# Substitutions in a nanobody against a MazG-like protein

A tryptophan stands out among the charged side chains of a site built from helices and their connecting loop. The site belongs to the target, an NTP pyrophosphohydrolase MazG-like domain-containing protein from Devosiaceae.

Target sequence: MKPDKDAAQAQLAALTRAVGQVSDTYATRCDIDRDRDWAALKLSEETGELVAAFLKTTGRGRRAGESEDGLRQALEDEAADVLAMLLIFAKQNGIDLTAALERKWFRYLT

Starting nanobody: QVQLVETGGGLVQPGGSLRLSCTASGFIFRYTLMNWVRQAPGKGLEWLSRIIPKSGKAKYADSVKGRFTISRDNAKNTLYLQMNSLQPDDTAVYFCARERLGAFGGIDALDSWGQGTQVTVSS

This is the structural model for those sequences.
């Protein structure tokens, strides 16, 4: 069963607008140079940090007595960072994520 | 993985100077706000300074303003703290710290830390 395309597009657009506003405010306040490569490079960095956080939740790469709740929150936070950077990247490059998912993935739904 | 390595600590007489360095890897330094924090013996963490990546504009805690200067070299992925007019109450472990994406400053905004370098100011 395919997701409702109009609802999915609206939700992604709302999330993209919200994270974009935060990014704009942060870049202005902190004078971040969001050059041509910024979104792609930040997406790569945040993805690596997500994988590191995941390995810690499974007992790999951890050396100290970090709490299970703290590891879970760190994992969730890195997932949010990856999603935010992907949405910003897609907007910067004119990518319609819903259309791409429809073409590449959803066409295989029964 | 994020690594921050502080160097340049040591023993210095009151009134003396030291320059701390922090070499960064595992993240894109030129996009990232960087901070110095210290912890004196038996005390909590004290935020000292924050530097903006592009402009190099900095903020300082009142306790070090005018004596300490934060700077960065984005080409070398290195953060610096020039410390002048050191006094015994500057004795502490000094940490380099990365500021979390989208944070609003302060100790709670720091998500990665070095292991620290000891500075001891004593006659």
């Amino acid at each position: 069963m395919k997701p409702d395309k109009d609802a999915a597009q609206a939700q992604l657009a709302a999330l993209t607008r919200a994270v974009g506003q935060v990014s704009d405010t942060y870049a202005t306040r902190c004078d971040i140079d969001r050059d041509r490569d910024w979104a792609a490079l930040k997406l790569s960095e945040e993805t690596g940090e997500l994988v590191a956080a995941f390995l810690k939740t499974t007992g790999r790469g951890r050396r100290a007595g970090e709490s299970e709740d703290g590891l879970r929150q760190a994992l969730e936070d890195e997932a949010a960072d990856v999603l935010a950077m992907l949405l910003i990247f897609a907007k910067q490059n004119g990518i319609d994520l819903t259309a791409a998912l429809e073409r590449k993935w959803f066409r295989y739904l029964t | 993985q994020v690594q921050l390595v502080e160097t340049g600590g040591g023993l210095v007489q009151p009134g003396g100077s030291l320059r701390l360095s922090c070499t960064a890897s595992g993240f894109i330094f030129r996009y990232t706000l960087m901070n110095w924090v210290r912890q004196a013996p038996g005390k909590g963490l004290e935020w000292l300074s924050r530097i903006i990546p592009k402009s190099g504009k900095a903020k300082y805690a009142d306790s070090v303003k005018g004596r300490f200067t934060i700077s960065r070299d984005n080409a070398k992925n290195t953060l610096y703290l020039q410390m002048n007019s050191l006094q015994p109450d500057d004795t502490a472990v000094y940490f380099c710290a990365r500021e979390r994406l989208g944070a609003f400053g302060g100790i709670d905004a720091l998500d990665s830390w070095g292991q620290g370098t000891q500075v001891t100011v004593s006659s």

The binder's CDR1 initially lies along the target helix carrying Trp38, its CDR2 meets the target loop from Asp31 to Asp33, and its CDR3 reaches target Arg29, Glu45 and Glu49. Numbering is sequential along each chain. All structures and substitution effects are inferred from computed predictions, not measured. Each round is compared with the working design, the best one so far.

Round 1. The L33I mutant should bind the target about as well as the starting design does. In CDR1, Leu33 rests against target Cys30, and isoleucine reaches Tyr26 and Ile32 as well. Binder Ser55 gains a hydrogen bond to target Asp31 while binder Phe27 leaves target Glu45, so gains and losses may cancel. Leucine stays.

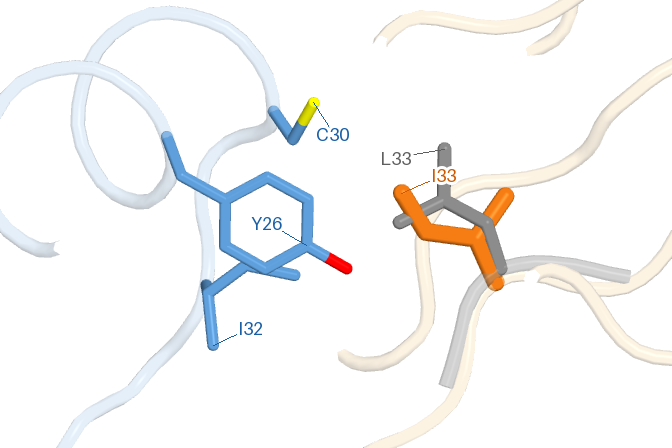
L33I, with the old side chain gray, the new one orange, and target Tyr26, Cys30 and Ile32 blue. In every panel, a dashed line is a polar contact in that particular model; the discussion ignores those that don't recur across predictions.

Round 2. Once Y31W is made, the binder is predicted to grip the target more loosely than the working design does. Tyr31 of CDR1 lies against target Trp38, Leu41 and Lys42 and hydrogen-bonds to Asp35. Tryptophan keeps most of that packing and adds target Ile32, but loses Asp35, which suggests that the tyrosine hydroxyl matters. Binder Phe27 and Arg98 also lose contact with target Glu45.

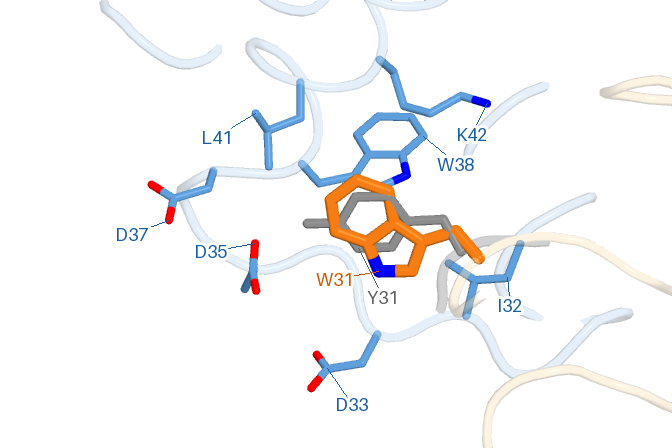
Y31W among target Ile32, Asp35, Trp38, Leu41 and Lys42.

Round 3. Substitution G102L is predicted to outperform the working design by a wide margin. Gly102 in CDR3 only grazes target Tyr26, whereas leucine settles against both Val22 and Tyr26, and neighbouring binder Leu101 joins it on the ring. Covering this nonpolar helix face probably supplies the gain, despite a lost salt bridge between binder Arg98 and target Glu45. G102L is carried forward.

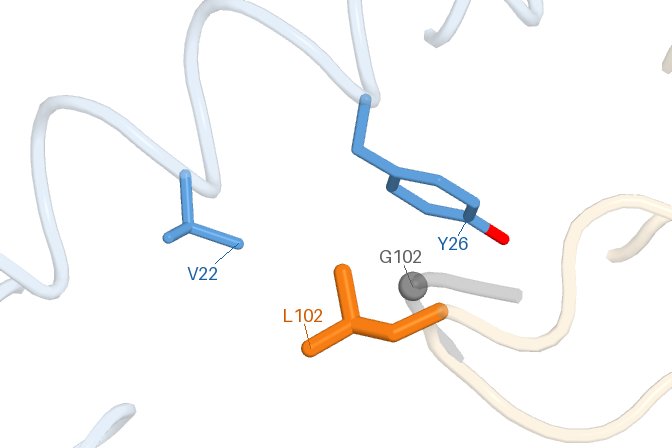
G102L beside target Val22 and Tyr26.

Round 4. With I28H, the binder is expected to hold the target much as before. Either side chain at this CDR1 position touches target Leu41, and the backbone hydrogen bond to target Glu45 persists. Histidine adds packing against that glutamate, and binder Arg98 regains its bridge to it, without evident benefit. Isoleucine stays.

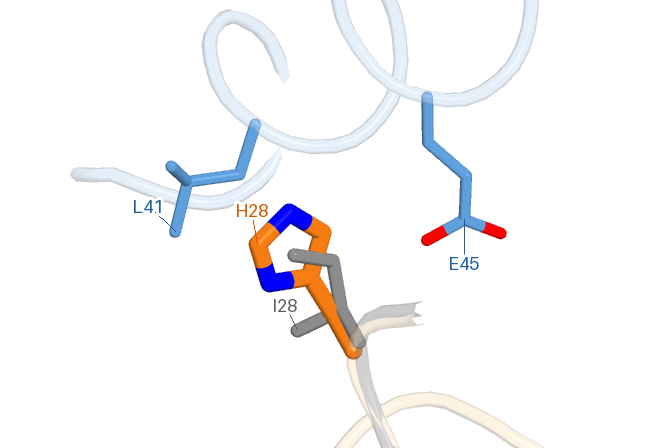
I28H beside target Leu41 and Glu45.

Round 5. Variant L33W has a computed affinity far below that of the working design. Tryptophan keeps leucine's contact with target Cys30 and hydrogen-bonds to its backbone, but binder Ile52 loses its own contact there. Since isoleucine is tolerated at position 33, the much bulkier indole may be crowding its CDR2 neighbour.

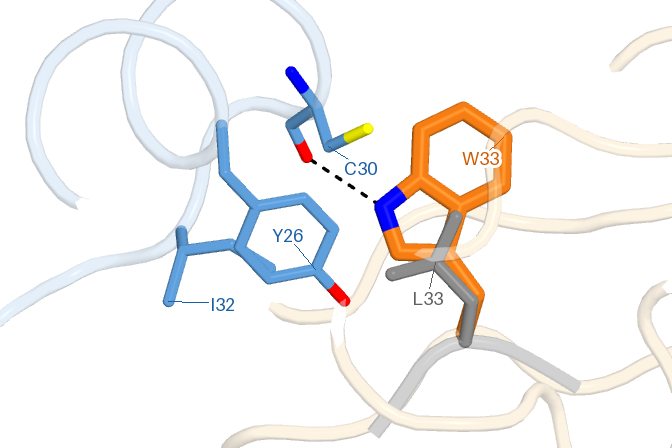
L33W with target Tyr26, Cys30 and Ile32.

Round 6. The predicted effect of F104S on affinity is beneficial. Phe104 in CDR3 leans on target Tyr26 and Arg29, while serine hardly reaches Arg29. However, the backbone of binder Ala103 now hydrogen-bonds to that arginine. Removing the ring plausibly lets the charged group approach the loop's main chain. F104S joins G102L in the working design.

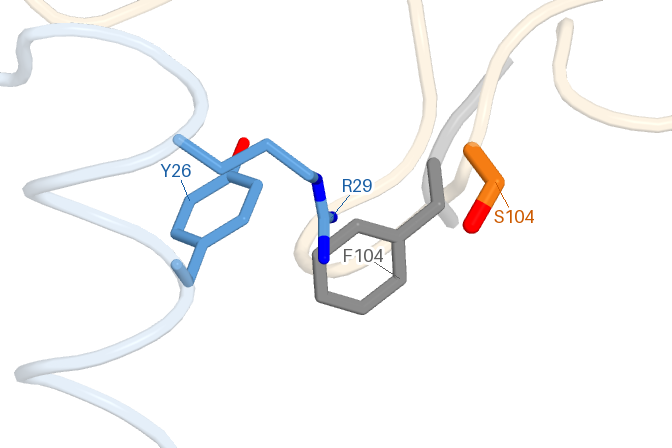
F104S near target Tyr26 and Arg29.

Round 7. The A103K mutant should bind the target less avidly than the working design. This CDR3 position loses its backbone bond to target Arg29, and the lysine merely brushes Tyr26. Binder Lys54 also slips off target Asp31. A long, positive side chain may be unwelcome so near an arginine.

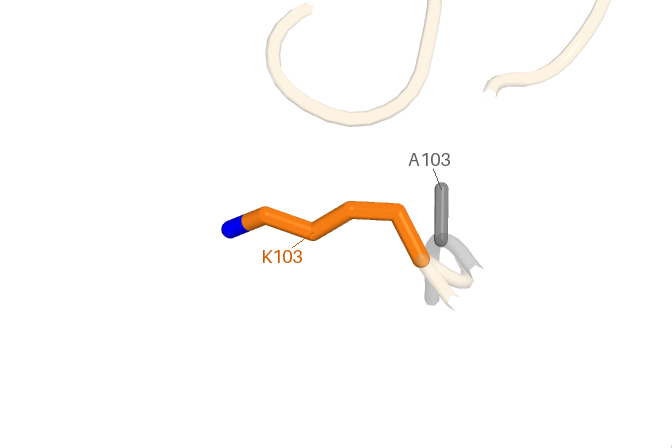
A103K, with no target residue close enough to be drawn.

Round 8. Once L102F is made, the modelled grip is looser than that of the working design. Phenylalanine still covers target Val22 and Tyr26 and adds Ser23, but the backbone hydrogen bond that Leu102 by now makes to target Arg29 disappears. Binder Leu101 also moves from target Tyr26 to Lys42. The rigid ring seems to fit only by rearranging CDR3.

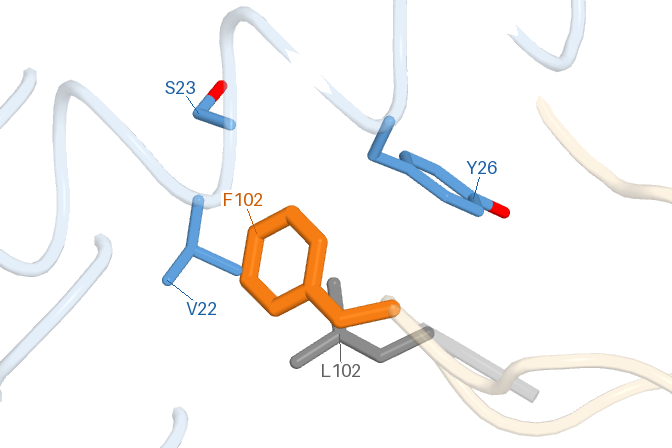
L102F against target Val22, Ser23 and Tyr26.

Round 9. Substitution Y31W, now on the G102L/F104S background, is predicted to underperform the working design. Tyrosine's hydrogen bonds to target Asp35 and the Trp38 backbone give way to a bond to the Asp33 backbone. The indole touches target Ile32, while binder Pro53 loses that contact. Binder Lys54 gains a salt bridge to target Asp33, but binder Arg50 nears the like charge of target Arg29. As in round 2, losing Asp35 is a likely cost.

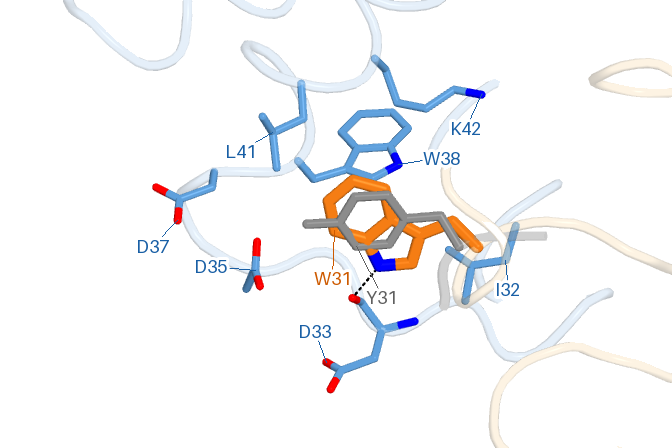
Y31W with target Ile32, Asp33, Asp35, Trp38, Leu41 and Lys42.

Round 10. With L102Y, the binder is expected to bind far less avidly. Like phenylalanine, tyrosine contacts target Val22, Ser23 and Tyr26 and forfeits the backbone bond to Arg29. Placing a hydroxyl in nonpolar surroundings could add a penalty, although the contacts do not explain the larger drop.

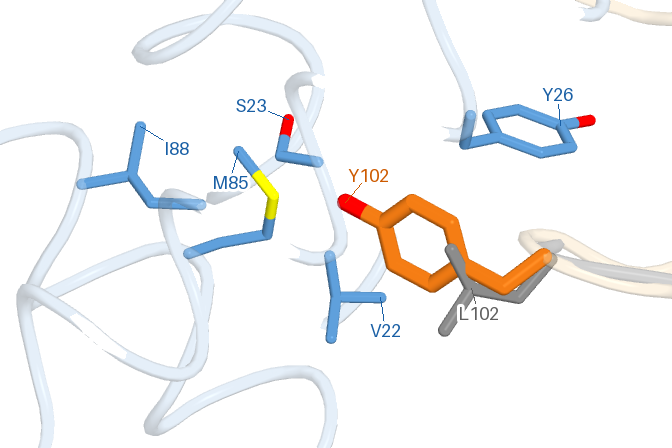
L102Y with target Val22, Ser23, Tyr26, Met85 and Ile88.

Round 11. Variant R98S shows decreased predicted affinity relative to the working design. Arg98, at the base of CDR3, forms a salt bridge with target Glu49, whereas serine makes no lasting contact with the target. The short, neutral side chain presumably leaves this acidic stretch without its countercharge.

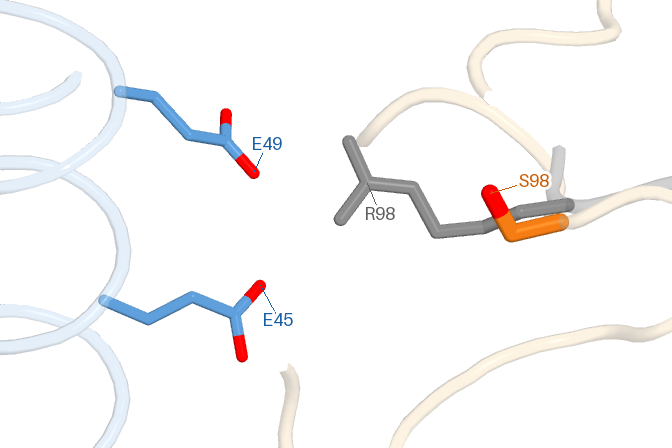
R98S with target Glu45 and Glu49.

Round 12. No appreciable effect on affinity is expected from S55N. Ser55 in CDR2 hydrogen-bonds to target Asp31 through both backbone and side chain. Asparagine holds no stable contact, and binder Lys54 comes away from target Asp33. These polar contacts may be worth little more than the bonds to water that replace them. Serine stays.

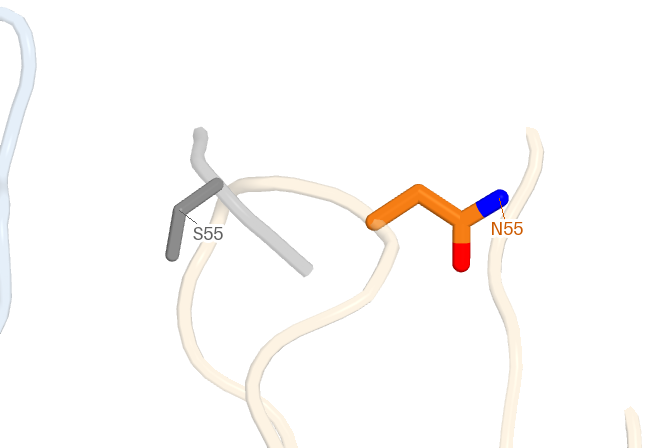
S55N, with the old binder laid onto the new pose and no target residue close enough to be drawn.

Round 13. The Y31K mutant should bind the target far less avidly than the working design. The variant cannot be placed reliably on the target, so its contacts are unknown. Lysine might seem a good partner for target Asp35, but it lacks tyrosine's ring and hydroxyl, whose combined packing and hydrogen bonding probably anchor CDR1.

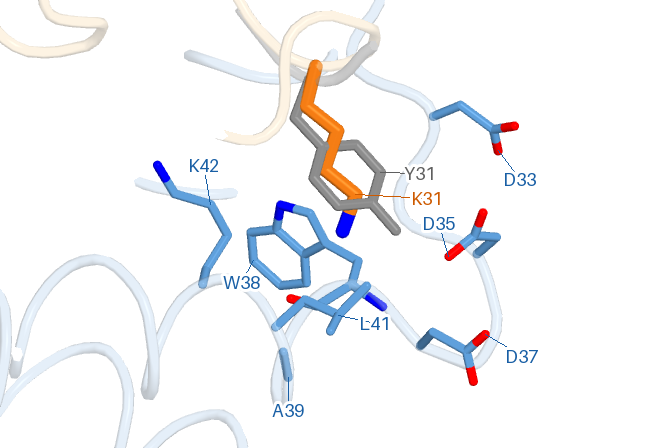
Y31K laid onto the earlier design's pose, near target Asp35, Trp38, Leu41 and Lys42.

Round 14. Once R98Y is made, the binder is predicted to grip far more loosely than the working design does. Tyrosine touches target Glu49 and hydrogen-bonds to it and to Glu45, but the salt bridge is gone, as is the bond from binder Ala103 to target Arg29. Together with R98S, this suggests that neutral polar groups cannot replace the positive charge.

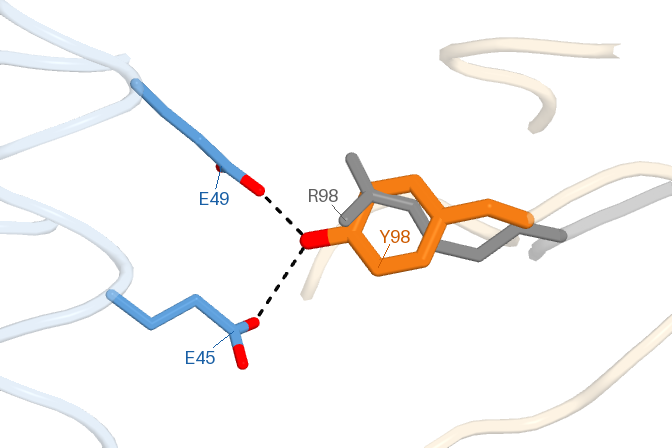
R98Y beside target Glu45 and Glu49.

Round 15. Substitution S55D roughly matches the working design in predicted binding. Aspartate gives up serine's bonds to target Asp31, and binder Lys54 stops touching target Asp31 and Asp33. That even a negative charge is tolerated near this acidic loop implies that position 55 contributes little. Serine is again retained.

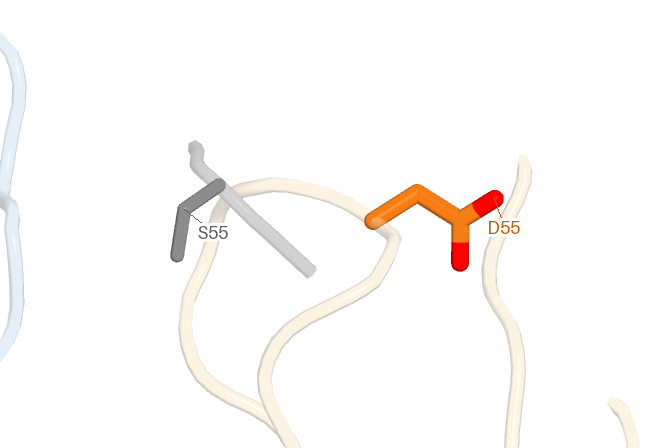
S55D, with the old binder laid onto the new pose and no target residue near enough to show.

Round 16. With L101E, the binder is expected to bind about as before. Leu101 in CDR3 touches target Tyr26 and Asp81. Glutamate keeps the Tyr26 contact and forms a salt bridge with target Lys42, but also sits near target Glu46, so attraction and repulsion may offset each other. Leucine stays.

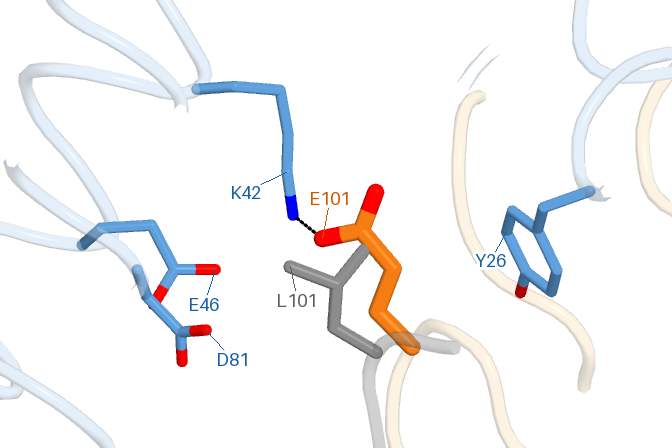
L101E among target Tyr26, Lys42, Glu46 and Asp81.

Round 17. Variant F27Y has a computed affinity on a par with the working design. Either ring at this CDR1 position lies against target Glu45, and the added hydroxyl finds no partner on the target. Phenylalanine stays.

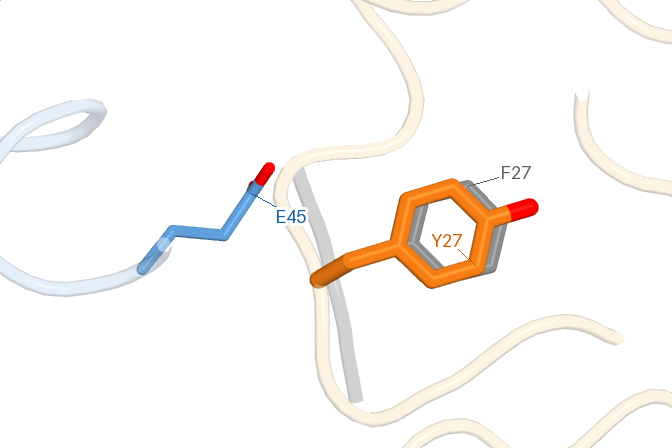
F27Y beside target Glu45.

Round 18. The modelled effect of I52L on affinity is favorable. Both isomers contact target Cys30 and Asp31 from CDR2, but with leucine, nearby binder Lys54 gains a salt bridge to target Asp33. Moving the side-chain branch away from the backbone may let the loop seat better. I52L is carried forward.

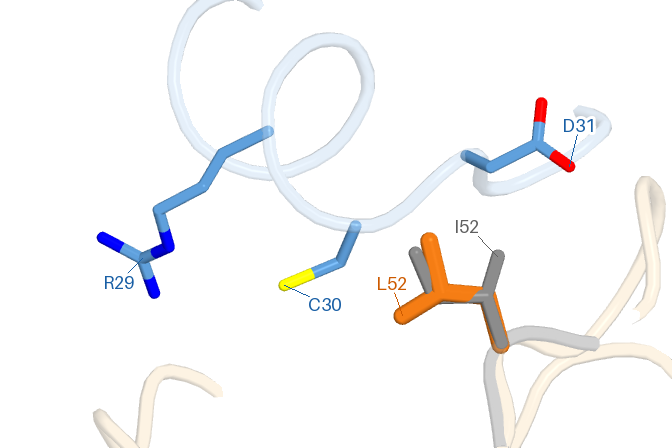
I52L near target Arg29, Cys30 and Asp31.

The best design overall is I52L/G102L/F104S, which has a confidently modelled interface and is predicted to bind far better than the starting nanobody.

Final sequence: QVQLVETGGGLVQPGGSLRLSCTASGFIFRYTLMNWVRQAPGKGLEWLSRILPKSGKAKYADSVKGRFTISRDNAKNTLYLQMNSLQPDDTAVYFCARERLLASGGIDALDSWGQGTQVTVSS

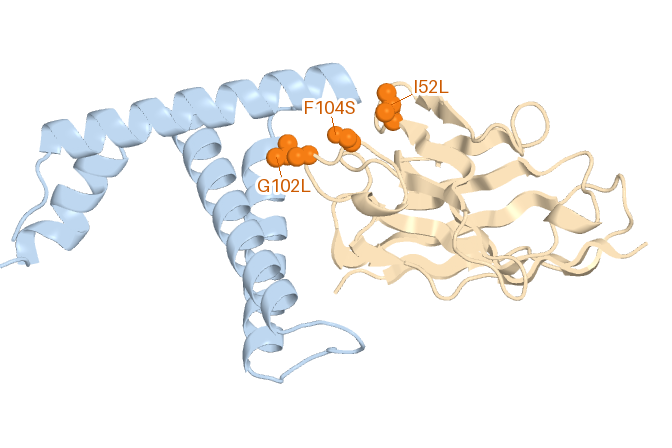
The whole final complex, with the target pale blue, the binder pale orange and the I52L/G102L/F104S side chains as orange spheres.

The predictions favor a binder anchored by Tyr31, Arg98 and Leu102. Tyr31 offers a ring to target Trp38, Leu41 and Lys42 and a hydroxyl to Asp35. Arg98 supplies a positive charge opposite target Glu49, and Leu102 covers target Val22 and Tyr26 with an aliphatic side chain. In support, the predictions prefer small residues at binder positions 103 and 104, where the backbone meets target Arg29. Around target Cys30, they prefer leucine at binder position 52 and leucine or isoleucine at 33.

Binder positions 27, 28, 55 and 101 tolerate the alternatives tried. The predictions argue against tryptophan or lysine at 31, tryptophan at 33, serine or tyrosine at 98, aromatic rings at 102 and lysine at 103, even where these create new contacts.